Variants of a nanobody against aldehyde-activating protein

Our target is aldehyde-activating protein, with the sequence: MIRAIHFTDLAEMREKRLAGSIYAGKPDDDGEIAFWYCCPCGCGLIAPLNAGRNFKPSGAGASWNWNGSQTEASLIPSVNHVGHWHGWLTDGYWKAV

We start from this nanobody: QLQLVESGGGLVQPGGSLRLSCEASGFTFSGDIMGWYRQAPGKQRELVAYIFLFDFRKYADSVKGRFTISRDNAKNTVYLQMNSLRPEDTAIYYCAKSYFRGEELVYDYWGKGTPVTVSS

Backbone model:
């Protein structure tokens, strides 16, 4: 398990590149956010996930239901960075499948 | 060598539709940020839409609900479906490969552009 360290500043998260770190963006007009994560494998990838606070955004492409907590963040479904890391963010921890 | 080639531009009446294509060669899409930008006469080049890993998509407010970005990794191609076109959408449309520098989306490389004219 890897603790998801949350950032309140995306530029700082990108500078530090801590494996498993997260940043939840501000909601758009539809209540959807860019949920940024740093791949828990340690490769340094930082990428956004299309997420909704307590809902799974509809439409084309993958999307995630975020429980709305930065300190005890959960995402459904799993996150699969193919060839790097596949697992769950649950209650503030990344748990590999 | 990396090359981006746009196509699909043209003259269309207001309310019409166009589909722009951007075929990449010299690299294979994977974790790249691919985007469409446009530049109208006398204006700065502006982001229209981008697509990233996990099919994360973002649109300029002026096109949201009317334009759709997509990609086909097997064809190494990014698309921009433009519906309900308006005269203010008239511009040269550029495909670009991009990356983030802090919060800023920065162009790595662009195509030569495809012109779109929306007029009656």
């Amino acid at each position: 398990m890897i603790r998801a360290i949350h950032f309140t500043d995306l530029a700082e998260m990108r500078e530090k590149r801590l494996a498993g770190s997260i940043y939840a963006g501000k909601p758009d007009d539809d209540g959807e956010i860019a949920f940024w994560y740093c791949c828990p494998c340690g490769c340094g990838l930082i990428a956004p996930l299309n997420a909704g606070r307590n809902f799974k955004p509809s439409g084309a492409g993958a999307s995630w239901n975020w429980n709305g907590s930065q300190t005890e963040a959960s995402l459904i479904p799993s996150v699969n960075h193919v060839g790097h890391w596949h697992g769950w963010l649950t209650d503030g921890y990344w748990k590999a499948v | 060598q990396l090359q981006l080639v746009e196509s699909g531009g043209g003259l269309v009446q207001p309310g019409g539709s166009l589909r722009l294509s951007c075929e990449a060669s010299g690299f294979t899409f994977s974790g790249d940020i691919m985007g469409w930008y446009r530049q109208a006469p006398g204006k700065q080049r502006e982001l229209v839409a981008y697509i990233f890993l996990f099919d994360f998509r973002k649109y300029a407010d002026s096109v949201k609900g009317r334009f759709t970005i997509s990609r086909d990794n097997a064809k190494n191609t990014v698309y921009l479906q433009m519906n309900s076109l308006r005269p203010e959408d008239t511009a040269i449309y550029y495909c670009a490969k991009s990356y983030f520098r802090g919060e800023e989306l920065v162009y790595d490389y662009w195509g030569k552009g495809t012109p779109v004219t929306v007029s009656s």

All structures and binding effects here are computed, and none has been tested by experiment.

The first variant carries F54P and F100R, numbered sequentially along the chain, and the predicted effect is strongly negative. In the parent sequence, our best design at any given point, Phe54 of CDR2 lies against the target's Tyr37, Ala47, Leu49, Trp64 and His81, while Phe100 of CDR3 meets the target's Arg14 and Trp36. With both rings gone, the nanobody cannot be placed reliably. Lost nonpolar contact is a likely cause, though we cannot divide the blame between the mutations.

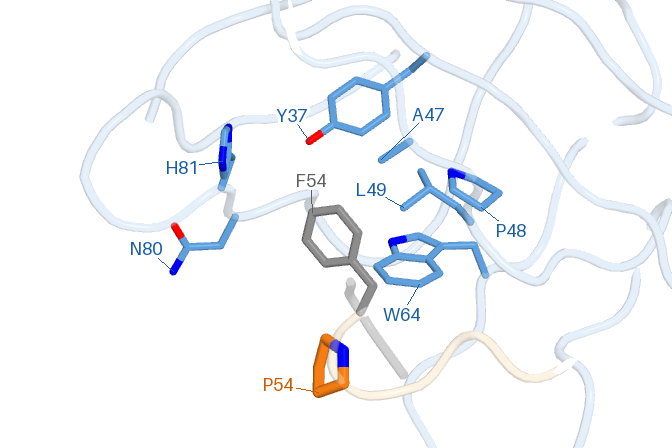
F54P is laid onto the parent's pose near target Tyr37, Leu49, Trp64 and His81, with the old side chain gray, the new one orange and the target blue. These views use one predicted model apiece and draw its polar contacts as dashes; the text follows the consensus of the predictions, so the two can differ.

Next we pair R57I in CDR2 with E103D in CDR3, and computed binding goes down. Arg57 rests on the target's Ala60 and hydrogen bonds to its backbone, a bond that an isoleucine side chain cannot make. Glu103 sits near the similarly charged Asp9 of the target, and aspartate retains that charge. The new pose is uncertain, so either mutation could be responsible.

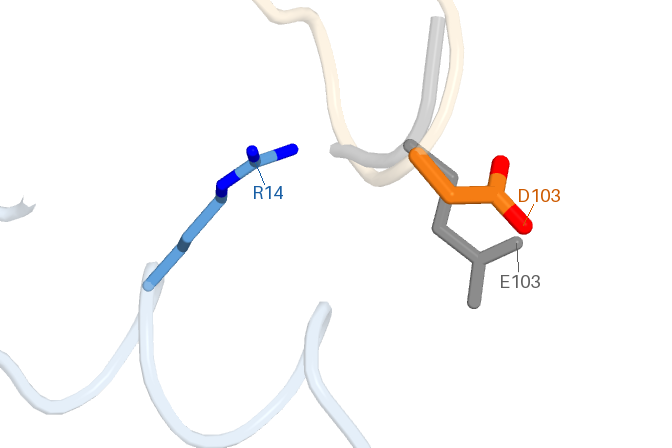
E103D is shown beside target Arg14.

F100E, on its own, is computed to be unfavorable. You might expect a glutamate to pair with the target's Arg14, but no dependable pose emerges to support that idea. The original phenylalanine touches both that arginine and target Trp36, and a small charged group is probably a poor substitute for its flat face.

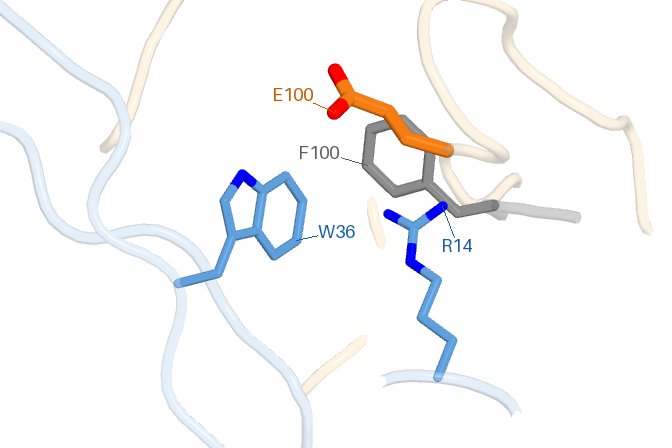
F100E appears with target Arg14 and Trp36.

At the same position, F100I is expected to reduce affinity. Isoleucine keeps the side chain nonpolar, yet the complex is again modeled without confidence. Taken with the glutamate result, this suggests that the target's Arg14 and Trp36 prefer the reach and shape of an aromatic ring to hydrophobicity alone.

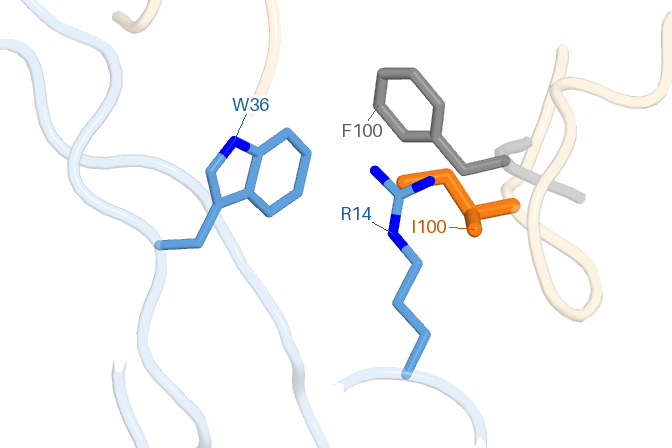
F100I is drawn with target Arg14 and Trp36.

Now we combine F52L and F56H in CDR2, and the pair is predicted to be severely damaging. Phe52 ordinarily covers the target's Trp36, Ala47 and Pro48, and Phe56 lies along its Ala34, Pro48, Leu49 and Asn50. Leucine removes one ring and histidine makes the other smaller and more polar, which plausibly weakens the fit against these strands. We have no trustworthy pose with which to check.

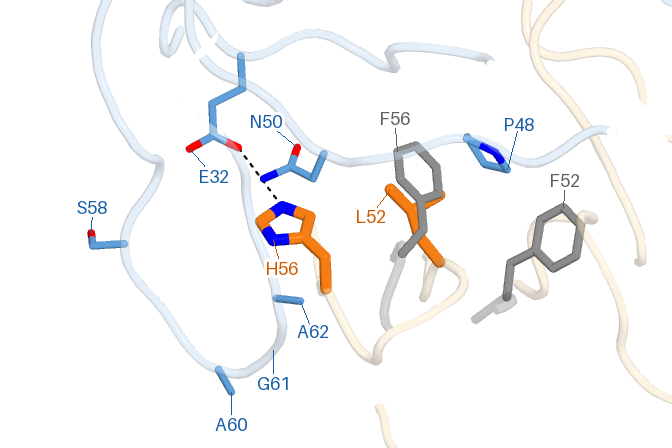
F56H and F52L are shown with target residues including Pro48, Asn50 and Ala62.

With F54N alone, the predicted effect is negative. A short, polar amide replaces the ring that spans the target's largely hydrophobic patch around Tyr37, Leu49 and Trp64. Where the asparagine would settle is unclear, but this single mutation shows that Phe54 matters to the prediction in its own right.

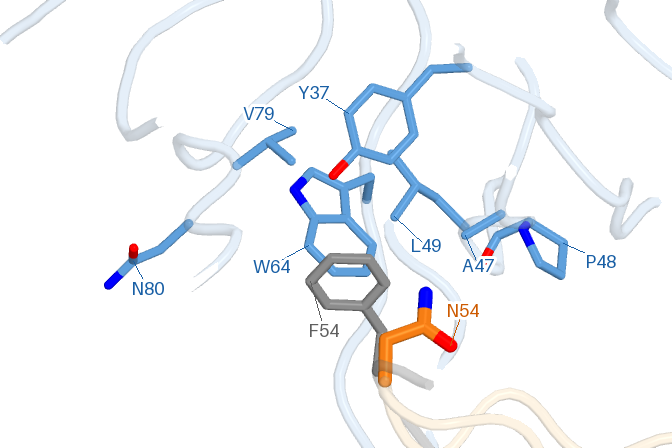
F54N is superimposed on the parent's pose among target Tyr37, Leu49 and Trp64.

When F54G comes together with F56Y, computed binding falls steeply. Glycine leaves no side chain to fill that same patch and may loosen the loop. Tyrosine adds a hydroxyl to the ring that lay near the target's Pro48 and Asn50. No convincing complex results, and we cannot judge the tyrosine separately.

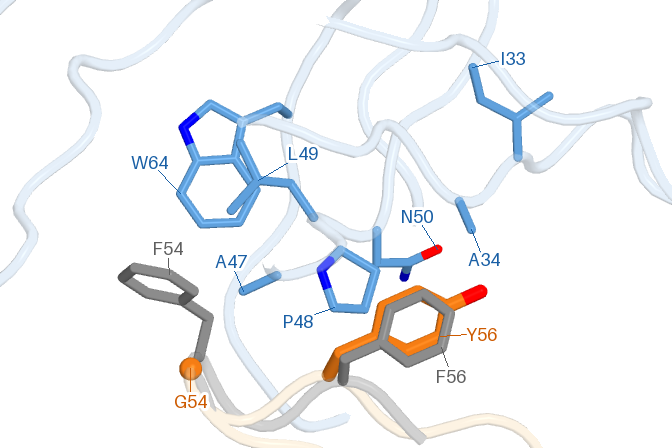
F56Y and F54G appear with target Ala34, Pro48, Leu49, Asn50 and Trp64.

The next mutation is K58R in CDR2, and it is expected to enhance affinity. Lys58 has no lasting contact with the target, whereas arginine hydrogen bonds to the target's Asn50 and to the backbone of its Ile33. The longer side chain, with several hydrogen bond donors, seems able to bridge the two. Elsewhere, the binder's Glu103 gains contact with target Leu10, and its Arg57 gives up the hydrogen bond to target Ala60. This variant becomes the parent sequence.

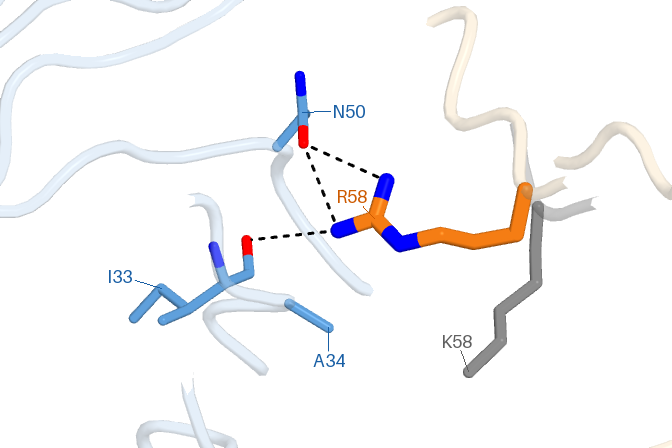
K58R is shown with target Ile33, Ala34 and Asn50.

On that background we add F52Y and Y107P, and the predicted effect is positive. Tyr52 touches the target's Ala47 and Pro48, just as phenylalanine does in the parent. Position 107, in CDR3, makes no consistent contact before or after. The contacts therefore do not explain the gain, and we carry both mutations forward without knowing which deserves credit.

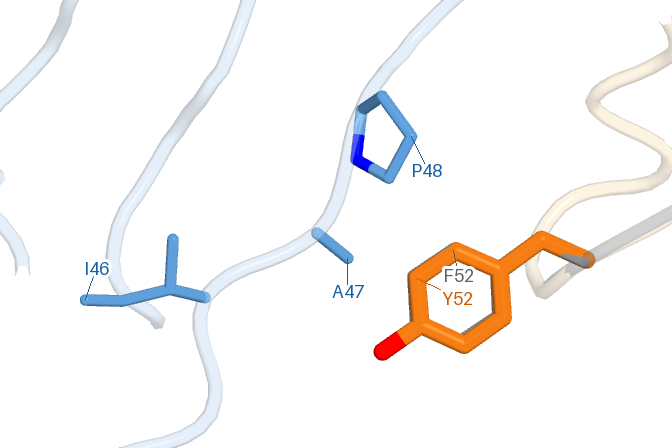
F52Y is drawn beside target Ile46, Ala47 and Pro48.

F56Q is computed to be highly unfavorable. The glutamine does form hydrogen bonds, to the target backbone at Pro48 and Asn50, and it touches target Ala62 and Trp64. But the ring's broad contact is gone, and its neighbors rearrange: Leu53 leaves the target's Leu45 and Ala47, while Phe54 trades target Ala47 for Val79 and Asn80. Apparently the new hydrogen bonds cannot repay the lost nonpolar packing.

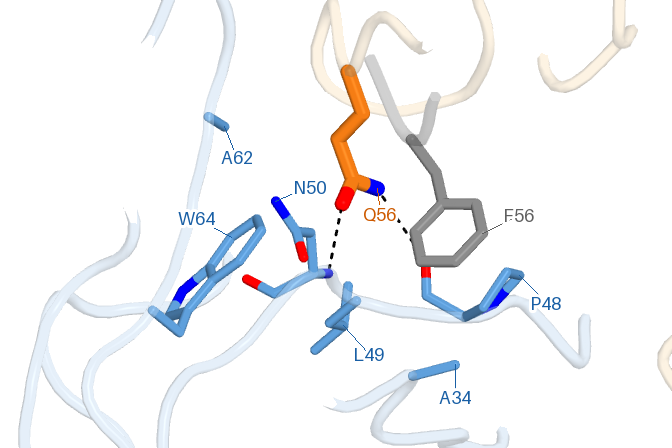
F56Q appears among target Pro48, Asn50, Ala62 and Trp64.

With two methionines, F56M and R58M, computed binding drops sharply. One puts a flexible chain in place of the ring lying over the target's Ala34 and Pro48 through Asn50. The other removes the group that donates a hydrogen bond to that asparagine. Both losses could matter, but the modeled arrangement is too uncertain to say more.

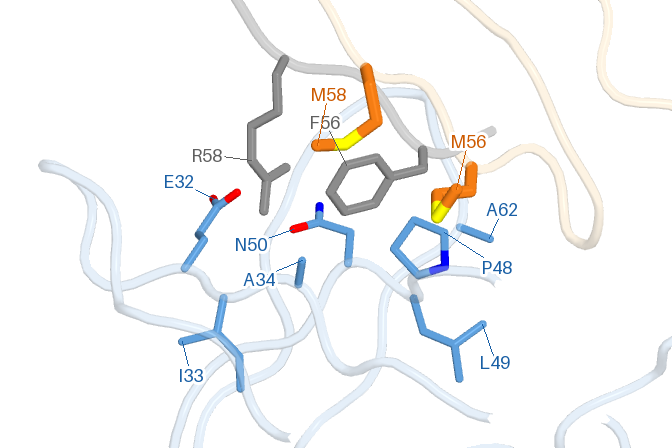
F56M and R58M are shown with target Ile33, Ala34, Pro48 and Asn50.

Then we take R58K with F100Y, which is expected to reduce affinity greatly. The contacts look reasonable: Lys58 exchanges the hydrogen bond to target Asn50 for a salt bridge with target Asp28, and Tyr100 keeps target Trp36 while also reaching Arg14. Undoing the favorable K58R mutation probably contributes, although the added hydroxyl may have a cost too. The contacts alone do not account for so large a drop.

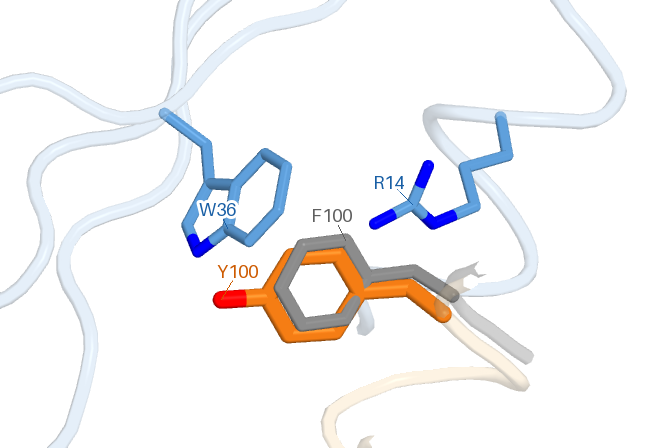
F100Y is drawn next to target Arg14 and Trp36.

Enlarging a ring with Y52W is predicted to be damaging. Tryptophan retains the target's Ala47 and Pro48 and also touches its Trp36. However, the binder's Leu53 loses target Ala47, and its Glu103 loses target Tyr23. We can infer that the bulkier ring fits at the expense of other parts of the interface.

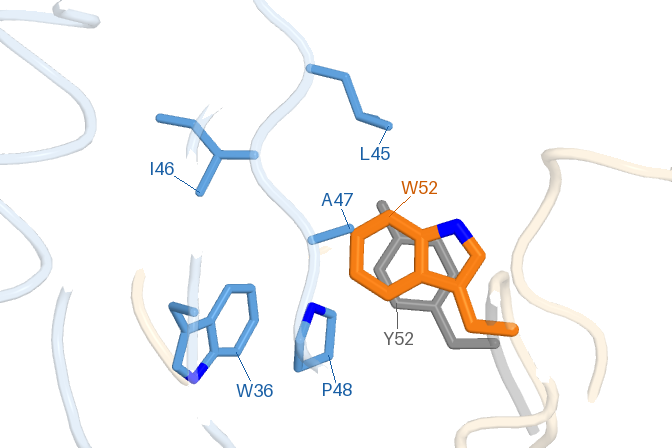
Y52W appears with target Trp36, Ala47 and Pro48.

For L53E together with F54Y, the predicted effect is strongly negative. Leu53 normally lies against the target's Leu45 and Ala47, which offer no partner for a charge, and tyrosine would bring a hydroxyl into the patch that Phe54 occupies. Burying either polar group could be costly, but with two mutations and no reliable pose, that remains a guess.

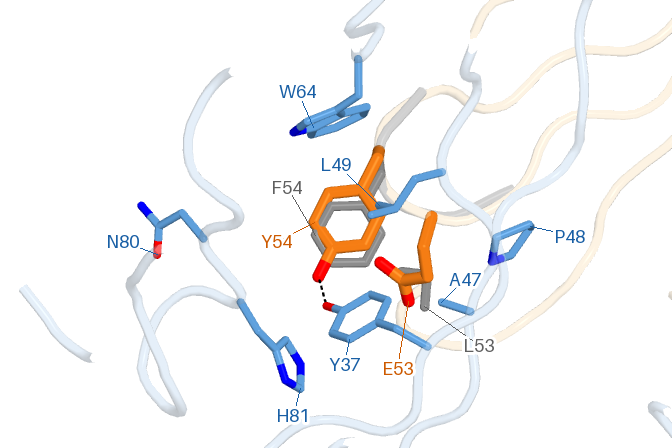
F54Y and L53E are shown with target Tyr37, Ala47, Leu49, Trp64 and His81.

Moving to the nanobody's CDR1, we make D32E and I33V, and computed binding goes up. The first lengthens an acidic side chain by one carbon, and the second trims a hydrophobic one. Neither position holds a steady contact with the target in either form, so any explanation, such as better support for the adjacent loops, is speculative. Both mutations join the parent sequence.

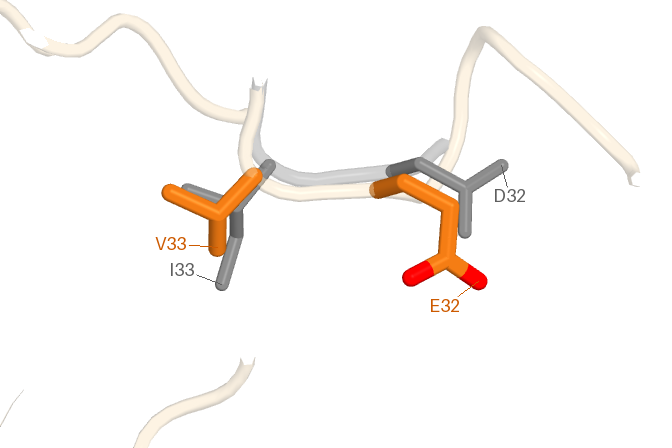
D32E and I33V are shown on the binder, with no target residue near enough to draw.

F54I combined with R58K is predicted to be very damaging. Isoleucine maintains none of the ring's contacts with the target's Tyr37, Ala47, Leu49, Trp64 and His81. Lysine still bonds to target Asn50 but no longer to the backbone of target Ile33. The binder's Leu53 and Arg57 also lose contacts, and a new hydrogen bond from its Asp55 to the backbone of target Ala62 evidently does not compensate.

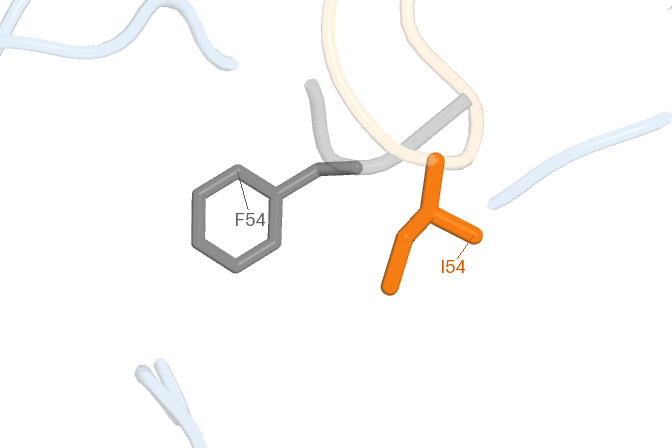
F54I is shown with the old binder laid onto the new pose and no target residue within drawing range.

With Y52L, computed binding goes down by a wide margin. In the current parent, Tyr52 rests against the target's Trp36 and Pro48, and leucine keeps only the proline. The binder's Leu53 also loses target Ala47, and its framework Lys64 loses a salt bridge to target Asp28. The ring may therefore help seat the nanobody as a whole.

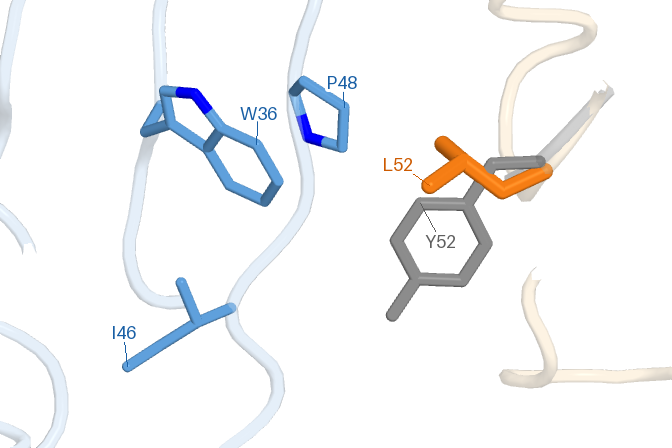
Y52L is drawn with target Trp36, Ile46 and Pro48.

The best design overall carries D32E, I33V, F52Y, K58R and Y107P. Its interface is modeled with confidence, and its predicted binding is far better than that of the starting nanobody.

Its sequence is: QLQLVESGGGLVQPGGSLRLSCEASGFTFSGEVMGWYRQAPGKQRELVAYIYLFDFRRYADSVKGRFTISRDNAKNTVYLQMNSLRPEDTAIYYCAKSYFRGEELVPDYWGKGTPVTVSS

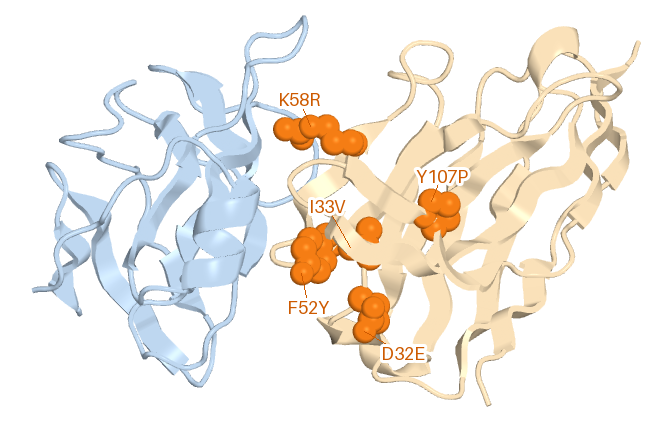
The whole complex shows the target in pale blue and the binder in pale orange, with side chains that differ from the start as orange spheres.

So what does this target want from a binder? The predictions favor an aromatic, largely nonpolar CDR2 laid across its strands. That means Phe54 in the patch around target Tyr37, Leu49 and Trp64, Phe56 along target Pro48 through Asn50, and a single ring such as tyrosine at position 52, with Leu53 covering target Leu45 and Ala47. They also favor arginine at 58, bonding to target Ile33 and Asn50, and phenylalanine at 100 against target Trp36. The binder's Glu32, Val33 and Pro107 belong to favorable variants, though their individual roles are unresolved.

The same predictions argue against exchanging these rings for polar or aliphatic side chains, enlarging position 52 to tryptophan, or returning position 58 to lysine. In these models, extra hydrogen bonds help when they are added beside the aromatic contacts, but they do not make up for losing a ring.